# An antibody against a DUF3572 family protein

The target was a DUF3572 family protein from Pseudomonadota, possibly a single domain of it. The antibody's site was mostly helical, combining hydrophobic surface with several charged side chains.

Target sequence: MALLALSWLLGDGERAERLLSLTGMTVDDLRAGASSPRILAEFIRYLEGHEADLIAAADAIGASPAALVNARIQLERQT

Starting antibody variable domains: VH: QVQLVQSGAEVKKPGSSVKVSCKASGYTIDVYAIHWVRQAPGQGLEWMGWILAGIDLTQYNEKFKGRVTITADKSTSTAYMELSSLRSEDTAVYYCARLYSGRVYWGQGTTVTVSS VL: DIQMTQSPSSLSASVGDRVTITCKASQNINSDLAWYQQKPGKAPKSLISSASTLHSGVPSRFSGSGSGTDFTLTISSLQPEDFATYFCQQDRRLIWTFGQGTKVEIK

Here is the predicted structure of the unmutated complex.
């Protein structure tokens, strides 16, 4: 679920540029983060701070906003 | 801003493979999805798959899974689509495309002809 | 997979005619629908995204409407440069599915 939400964020060039600008992450950070529960949780927290994007990402991947938030909670328990 | 420039036309025999390139000039592809779409003569558009080169993530249309491989070379800002075990029905124009701010931008297309 | 069905498959029209093309999705796609114009030998050109949002540089005679499963592209007064093939496309679930196309020809 978290990786699909990240894929949605990166699927549009404008959304991807905005993510990197606002988080200060590099492309190398994204590559490392795709396999890190802590960093995947940070992507969902980014979406939670941008409610319209949270709703759109959830809709695009066939989930609810609540399911994404729960996925973030589960990822944070792993760290 | 970003232009997608594709490799030239190819003529291939049945059973062989083709590898089409798509270079993103004036910009890197690390952050963006690159999609591949084909169009057989007189037919509609058919989505083949995409790659997020920055995180090495791909998704394929199940119709082509097993025959299509989408890759990217970060150092040259180039994406590739390789289609194996070619058949005459694979004769088509192959496009790369990217999404930016809700709008899709297309490469110029690469004609692949499969004939004996 | 979501299936996209366009109608008609082709139509003949005269300059100045109002042209309507429909697109039906096999399941609800909300407003996640785009329209493209394609001329022979050219790549598709984006006209509309999100069912009704007209891209900059696209003439105002083009409009899109609909949501859910039923969508419409309208050309209010057909011009000579509008004779082309038109496609709808959905992008839900991170995949793209295209309609089969509608060819608009000179009567």
């Amino acid at each position: 679920m978290a990786l699909l939400a990240l894929s949605w964020l990166l699927g549009d060039g404008e959304r991807a540029e905005r993510l990197l600008s606002l988080t200060g992450m590099t492309v190398d950070d994204l590559r490392a983060g795709a396999s890190s529960p802590r960093i995947l949780a940070e992507f969902i927290r980014y979406l939670e701070g941008h409610e319209a994007d949270l709703i759109a990402a959830a809709d695009a991947i066939g989930a609810s906003p609540a399911a994404l938030v729960n996925a973030r909670i589960q990822l944070e328990r792993q760290t | 801003q970003v232009q997608l420039v594709q490799s030239g036309a190819e003529v291939k025999k049945p059973g062989s493979s083709v590898k089409v390139s798509c270079k993103a000039s004036g910009y890197t592809i690390d952050v963006y999805a690159i999609h591949w779409v084909r169009q057989a003569p007189g037919q509609g558009l058919e989505w083949m798959g995409w790659i997020l080169a920055g995180i090495d993530l791909t998704q394929y249309n199940e119709k082509f899974k097993g025959r299509v491989t989408i890759t990217a070379d970060k150092s040259t800002s180039t994406a590739y689509m390789e289609l194996s075990s070619l058949r005459s029905e694979d004769t088509a124009v192959y496009y790369c495309a990217r999404l930016y701010s809700g709008r899709v931008y297309w490469g110029q297309g690469t004609t692949v002809t499969v004939s004996s | 997979d979501i299936q996209m069905t366009q109608s008609p498959s082709s139509l003949s029209a005269s300059v100045g005619d109002r042209v309507t093309i429909t697109c039906k999705a096999s399941q609800n796609i909300n407003s996640d629908l785009a329209w493209y114009q394609q001329k022979p030998g050219k790549a598709p050109k984006s006209l509309i995204s999100s069912a009704s949002t007209l891209h900059s540089g696209v003439p105002s005679r083009f409009s899109g409407s609909g949501s859910g499963t039923d969508f419409t592209l309208t050309i209010s007064s057909l011009q000579p440069e509008d004779f082309a093939t038109y496609f709808c496309q959905q992008d839900r679930r991170l995949i793209w599915t295209f309609g089969q196309g509608t060819k608009v020809e000179i009567k």

All structures and effects on binding described here came from computation, not experiment. Numbering is sequential along each chain; antibody residues are marked heavy or light.

In the starting model, heavy CDR-H3 lay against target Asp12, Gly13, Glu14 and Glu17, while CDR-H2 covered a hydrophobic patch including target Leu3, Leu10 and Leu30. The light chain reached target Trp8, Asp59 and Ala60. Each candidate was built from and compared with the best design so far, the parent sequence.

## The heavy loops around target Asp12 and Glu17

Heavy Y32H/L99K was predicted to make no difference to binding. The histidine kept the tyrosine's contact with target Gly13 but lost its packing and hydrogen bond with Glu17. The lysine preserved the leucine's contacts, and heavy Ala33 gained a backbone hydrogen bond to target Leu10, perhaps compensating.

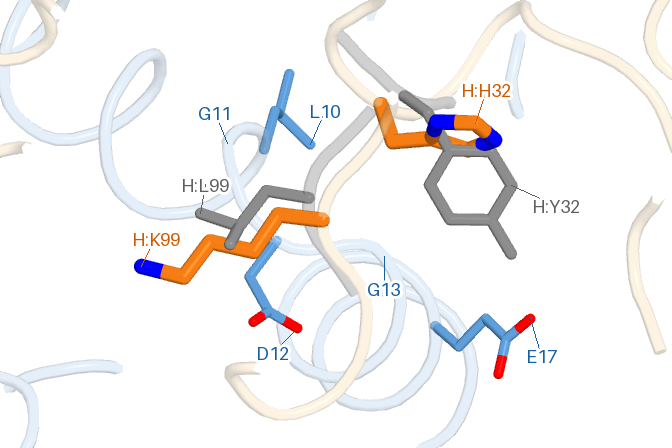
Heavy Y32H/L99K near target Asp12, Gly13 and Glu17, with old side chains gray, new ones orange and target residues blue. Dashes in these pictures mark polar contacts in a single prediction; some don't hold up in repeat predictions, and the text doesn't count them.

The heavy L99M candidate was judged equivalent to the parent sequence in predicted binding. Like leucine, methionine rested against target Asp12 and hydrogen-bonded to Gly13. That bond joined two backbones, so it needed no particular side chain.

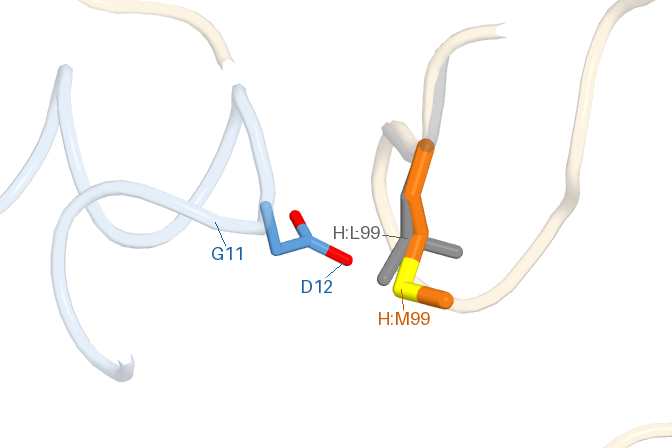
Heavy L99M beside target Gly11 and Asp12.

Following heavy L57S/Y100R, modelled binding weakened. The small serine gave up leucine's contact with target Leu3. Arginine formed a salt bridge with target Glu17 but did not lie against it as tyrosine had. Either loss of packing could have been responsible.

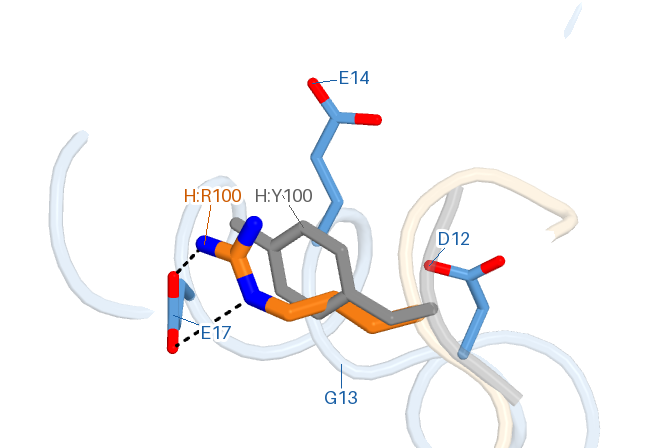
Heavy Y100R beside target Gly13, Glu14 and Glu17.

Heavy L99K with light N30S left predicted binding about the same. Here the lysine kept the backbone bond but lost contact with target Asp12 and sat near the like-charged Arg15. The shorter serine dropped asparagine's hydrogen bond to target Asp59, suggesting that bond was dispensable.

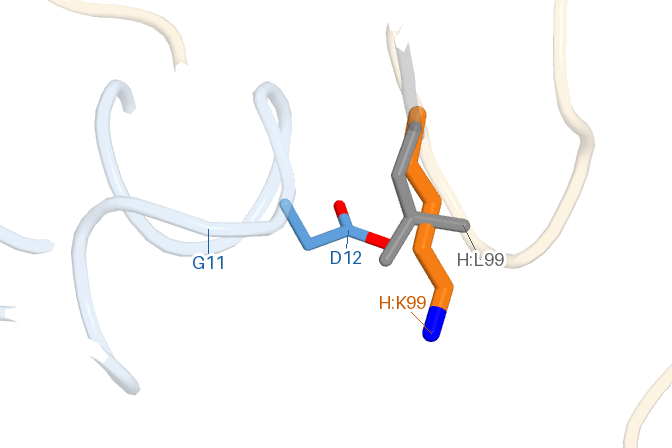
Heavy L99K beside target Gly11 and Asp12.

## CDR-H2 and CDR-H3 along the helices

For heavy L52N/I55L, computed binding matched the parent sequence. The polar asparagine only grazed target Ser7 and Leu10, where leucine had packed. Meanwhile, heavy position 55 switched from target Leu30 and Ala34 to Leu6, Ser7 and Leu10, possibly covering the vacated surface.

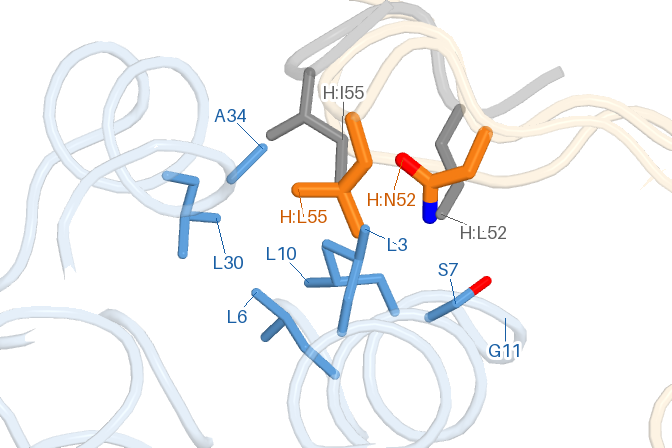
Heavy L52N/I55L among target Leu6, Ser7, Leu10, Leu30 and Ala34.

After heavy L99R/S101R, the antibody was predicted to bind far more weakly. The original leucine and serine had made hydrogen bonds spanning target Asp12, Gly13 and Glu14. The candidate could not be placed reliably, so its contacts offered no explanation. Two bulky arginines may have crowded this stretch despite its complementary charge.

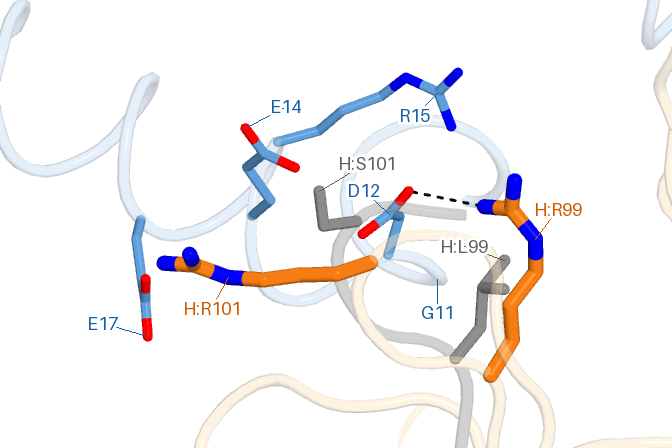
Heavy L99R/S101R near target Asp12, Glu14, Arg15 and Glu17.

Heavy W50H/G54E had no appreciable effect on predicted binding. The tryptophan had only brushed target Ser7, and histidine made no lasting contact. Glutamate lost glycine's backbone hydrogen bond to target Arg31 and formed no salt bridge, despite their opposite charges.

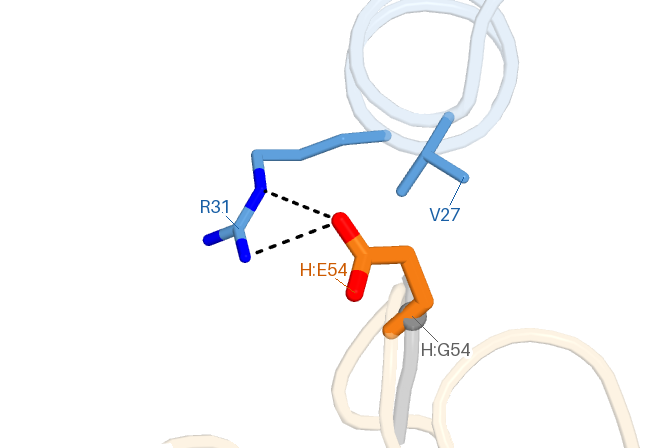
Heavy G54E near target Val27 and Arg31.

The heavy L99M/V104I candidate came out level with the parent sequence in modelled binding. Methionine again reproduced leucine's contacts, while neither valine nor isoleucine at heavy position 104 steadily touched the target.

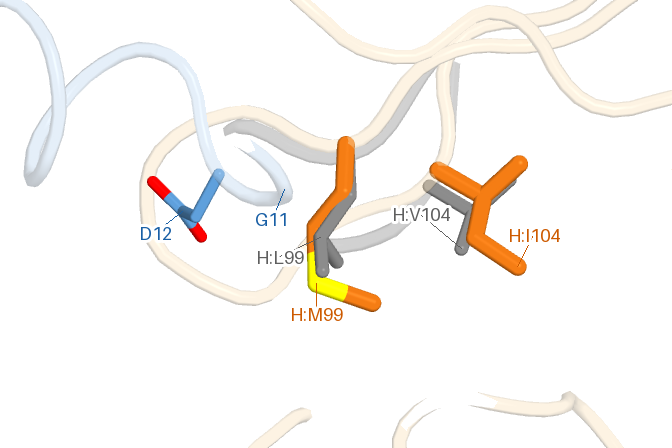
Heavy L99M/V104I with target Gly11 and Asp12.

With heavy Y100S, predicted binding fell. Tyrosine had spread across target Gly13, Glu14 and Glu17 and hydrogen-bonded to the last. The new arrangement was uncertain, but serine was probably too small to cover that surface.

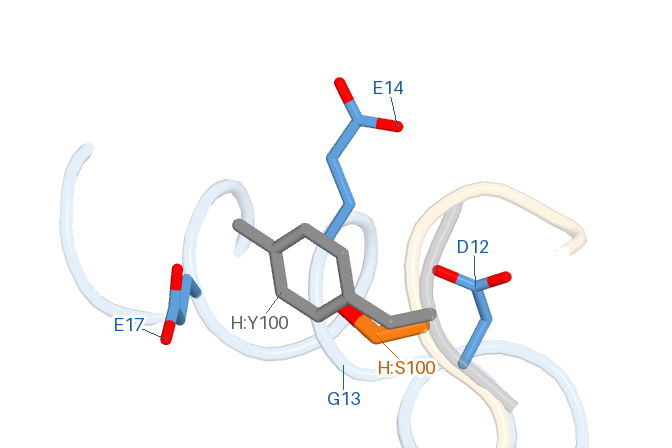
Heavy Y100S near target Gly13, Glu14 and Glu17.

Heavy L52T/Y100L was expected to weaken binding. Threonine held on to target Leu10 but not Ser7, and the new leucine retained only Gly13 among tyrosine's target partners. Although the edits were not separated, every replacement of heavy Tyr100 had fared worse, suggesting that its ring and hydroxyl suited this spot.

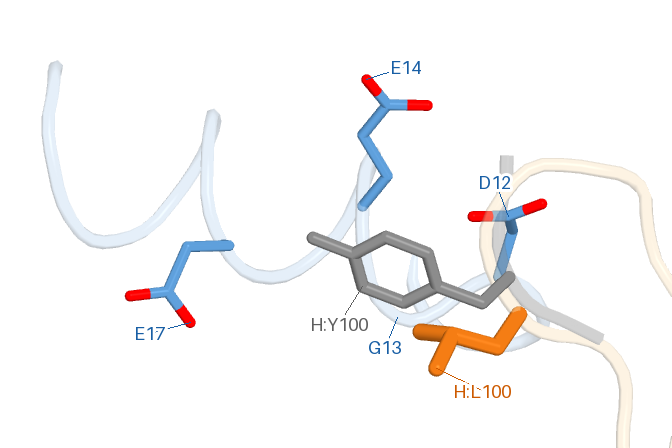
Heavy Y100L beside target Gly13, Glu14 and Glu17.

## The light chain at target Asp59

Compared with the parent sequence, light R92K gave equivalent computed binding. Lysine packed less against target Asp59 than arginine had, but kept both the salt bridge and the hydrogen bond to its backbone. Either positive side chain seemed to serve.

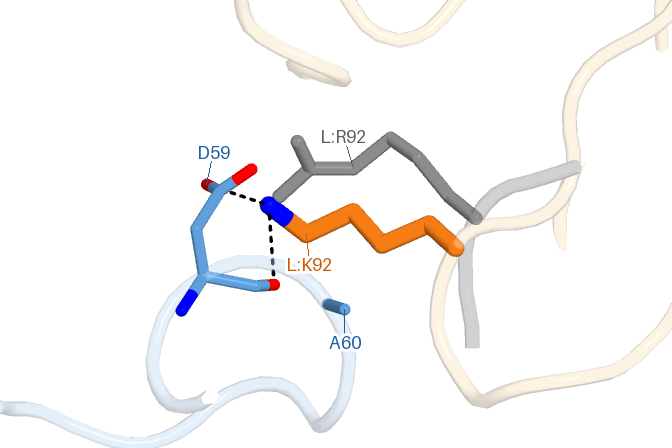
Light R92K beside target Asp59 and Ala60.

Following light N30K/R92K, the antibody was predicted to bind as strongly as before. Both lysines formed salt bridges with target Asp59, one replacing asparagine's hydrogen bond. A second positive partner for the same carboxylate apparently added little, and the starting design remained the parent sequence.

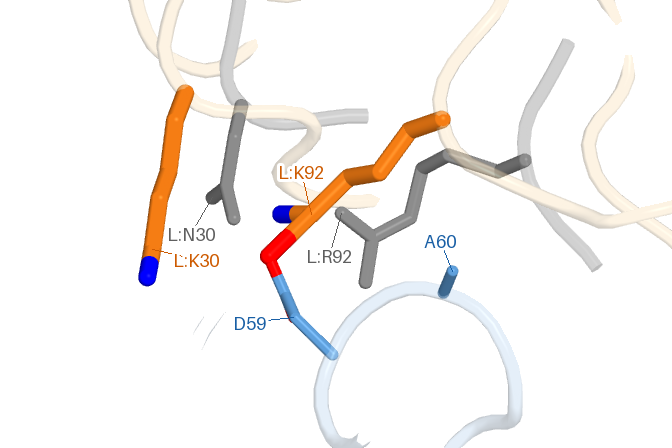
Light N30K/R92K beside target Asp59 and Ala60.

## CDR-H2 on the hydrophobic patch

Heavy L57F was predicted to strengthen binding. Leucine had touched target Leu3, whereas phenylalanine lay against Leu4 and Ser7. Heavy Val31 also gained contact with target Val27, and heavy Ala33 and Trp50 with target Gly11. The broad ring may have seated the heavy loops more snugly. This edit was carried forward.

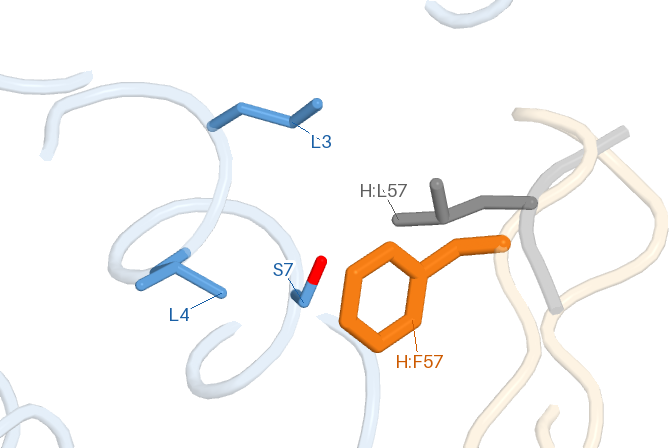
Heavy L57F beside target Leu3, Leu4 and Ser7.

The heavy A33V/G54L candidate surpassed the new parent sequence in computed binding. Valine kept alanine's contact with target Gly11. The glycine had by now only skimmed target Arg31, but leucine reached Leu30, Arg31 and Ala34, and heavy Asp30 gained a salt bridge to that arginine. Added hydrophobic packing was a plausible cause, though neither edit was tested alone. Both were kept.

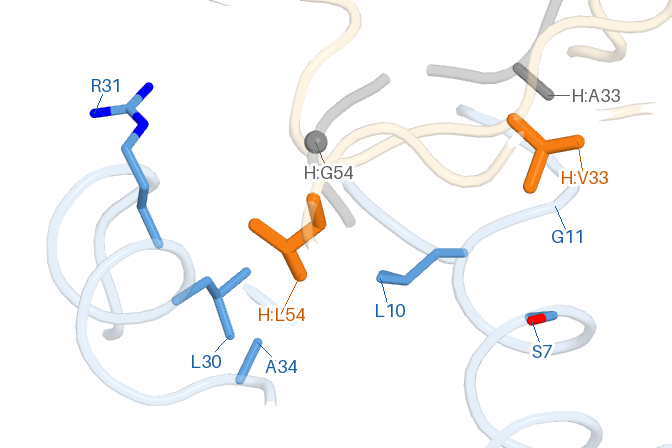
Heavy A33V/G54L near target Gly11, Leu30, Arg31 and Ala34.

## CDR-L3 and the heavy loops

After heavy L99M with light D91Y, modelled binding grew stronger. Methionine made the same contacts as leucine, and neither aspartate nor tyrosine at light position 91 steadily touched the target, so direct contacts did not explain the gain. Heavy L99M had been neutral earlier, hinting at an indirect effect of the tyrosine or the pair. Nearby, light Arg92 gained contact with target Ala56, and light Asp32 no longer sat close to the like-charged target Asp59. Both edits entered the parent sequence.

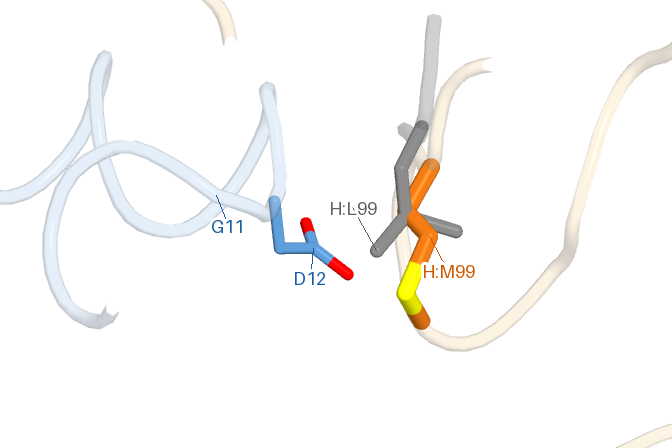
Heavy L99M beside target Gly11 and Asp12.

Heavy V31E with light R92F made predicted binding weaker. Glutamate kept valine's contact with target Val27 but lost Leu10, bringing a charge to hydrophobic surface. Phenylalanine still touched target Asp59 but lost arginine's salt bridge and its contact with Ala56. Either change could have hurt, and neither was kept.

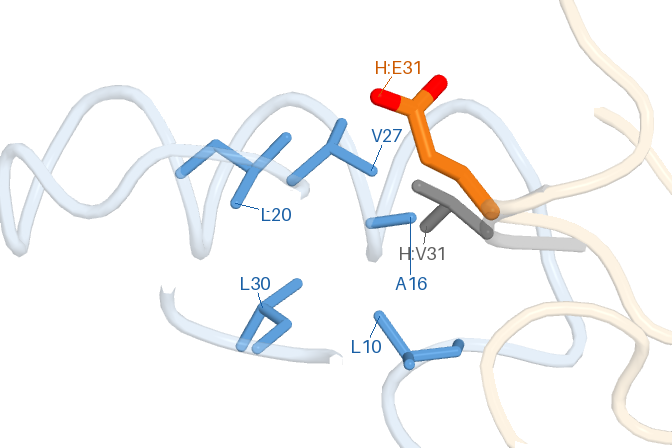
Heavy V31E among target Leu10, Leu20, Val27 and Leu30.

## What this target wants from a binder

The best design carried heavy A33V/G54L/L57F/L99M and light D91Y. Its predicted binding was far better than the starting design's, and its interface was modelled with confidence.

Final sequence: VH: QVQLVQSGAEVKKPGSSVKVSCKASGYTIDVYVIHWVRQAPGQGLEWMGWILALIDFTQYNEKFKGRVTITADKSTSTAYMELSSLRSEDTAVYYCARMYSGRVYWGQGTTVTVSS VL: DIQMTQSPSSLSASVGDRVTITCKASQNINSDLAWYQQKPGKAPKSLISSASTLHSGVPSRFSGSGSGTDFTLTISSLQPEDFATYFCQQYRRLIWTFGQGTKVEIK

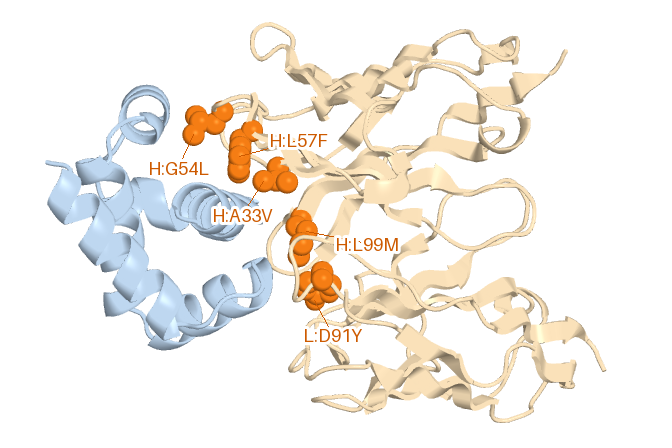
The final complex, with the target pale blue, the antibody pale orange and side chains that differ from the start as orange spheres.

The predictions favored substantial hydrophobic side chains in CDR-H2. Heavy Phe57 against target Leu3 and Leu4 had the clearest support, while heavy Leu52, Leu54 and Ile55 extended the coverage to target Leu10, Leu30 and Ala34. Heavy Leu54 helped in combination with heavy Val33, as did light Tyr91 with heavy Met99.

At the acidic residues, the predictions favored keeping the original partners: heavy Tyr100 against target Glu17, the small heavy Ser101 and Gly102 offering backbone bonds to target Asp12, and arginine or lysine at light position 92 for target Asp59. Heavy position 99, bonded through its backbone, tolerated leucine, methionine or lysine.

The models argued against replacing heavy Tyr100, putting arginines at both heavy positions 99 and 101, or combining a negative charge at heavy position 31 with loss of the light-chain salt bridge. No candidate that introduced a new charged side chain improved predicted binding.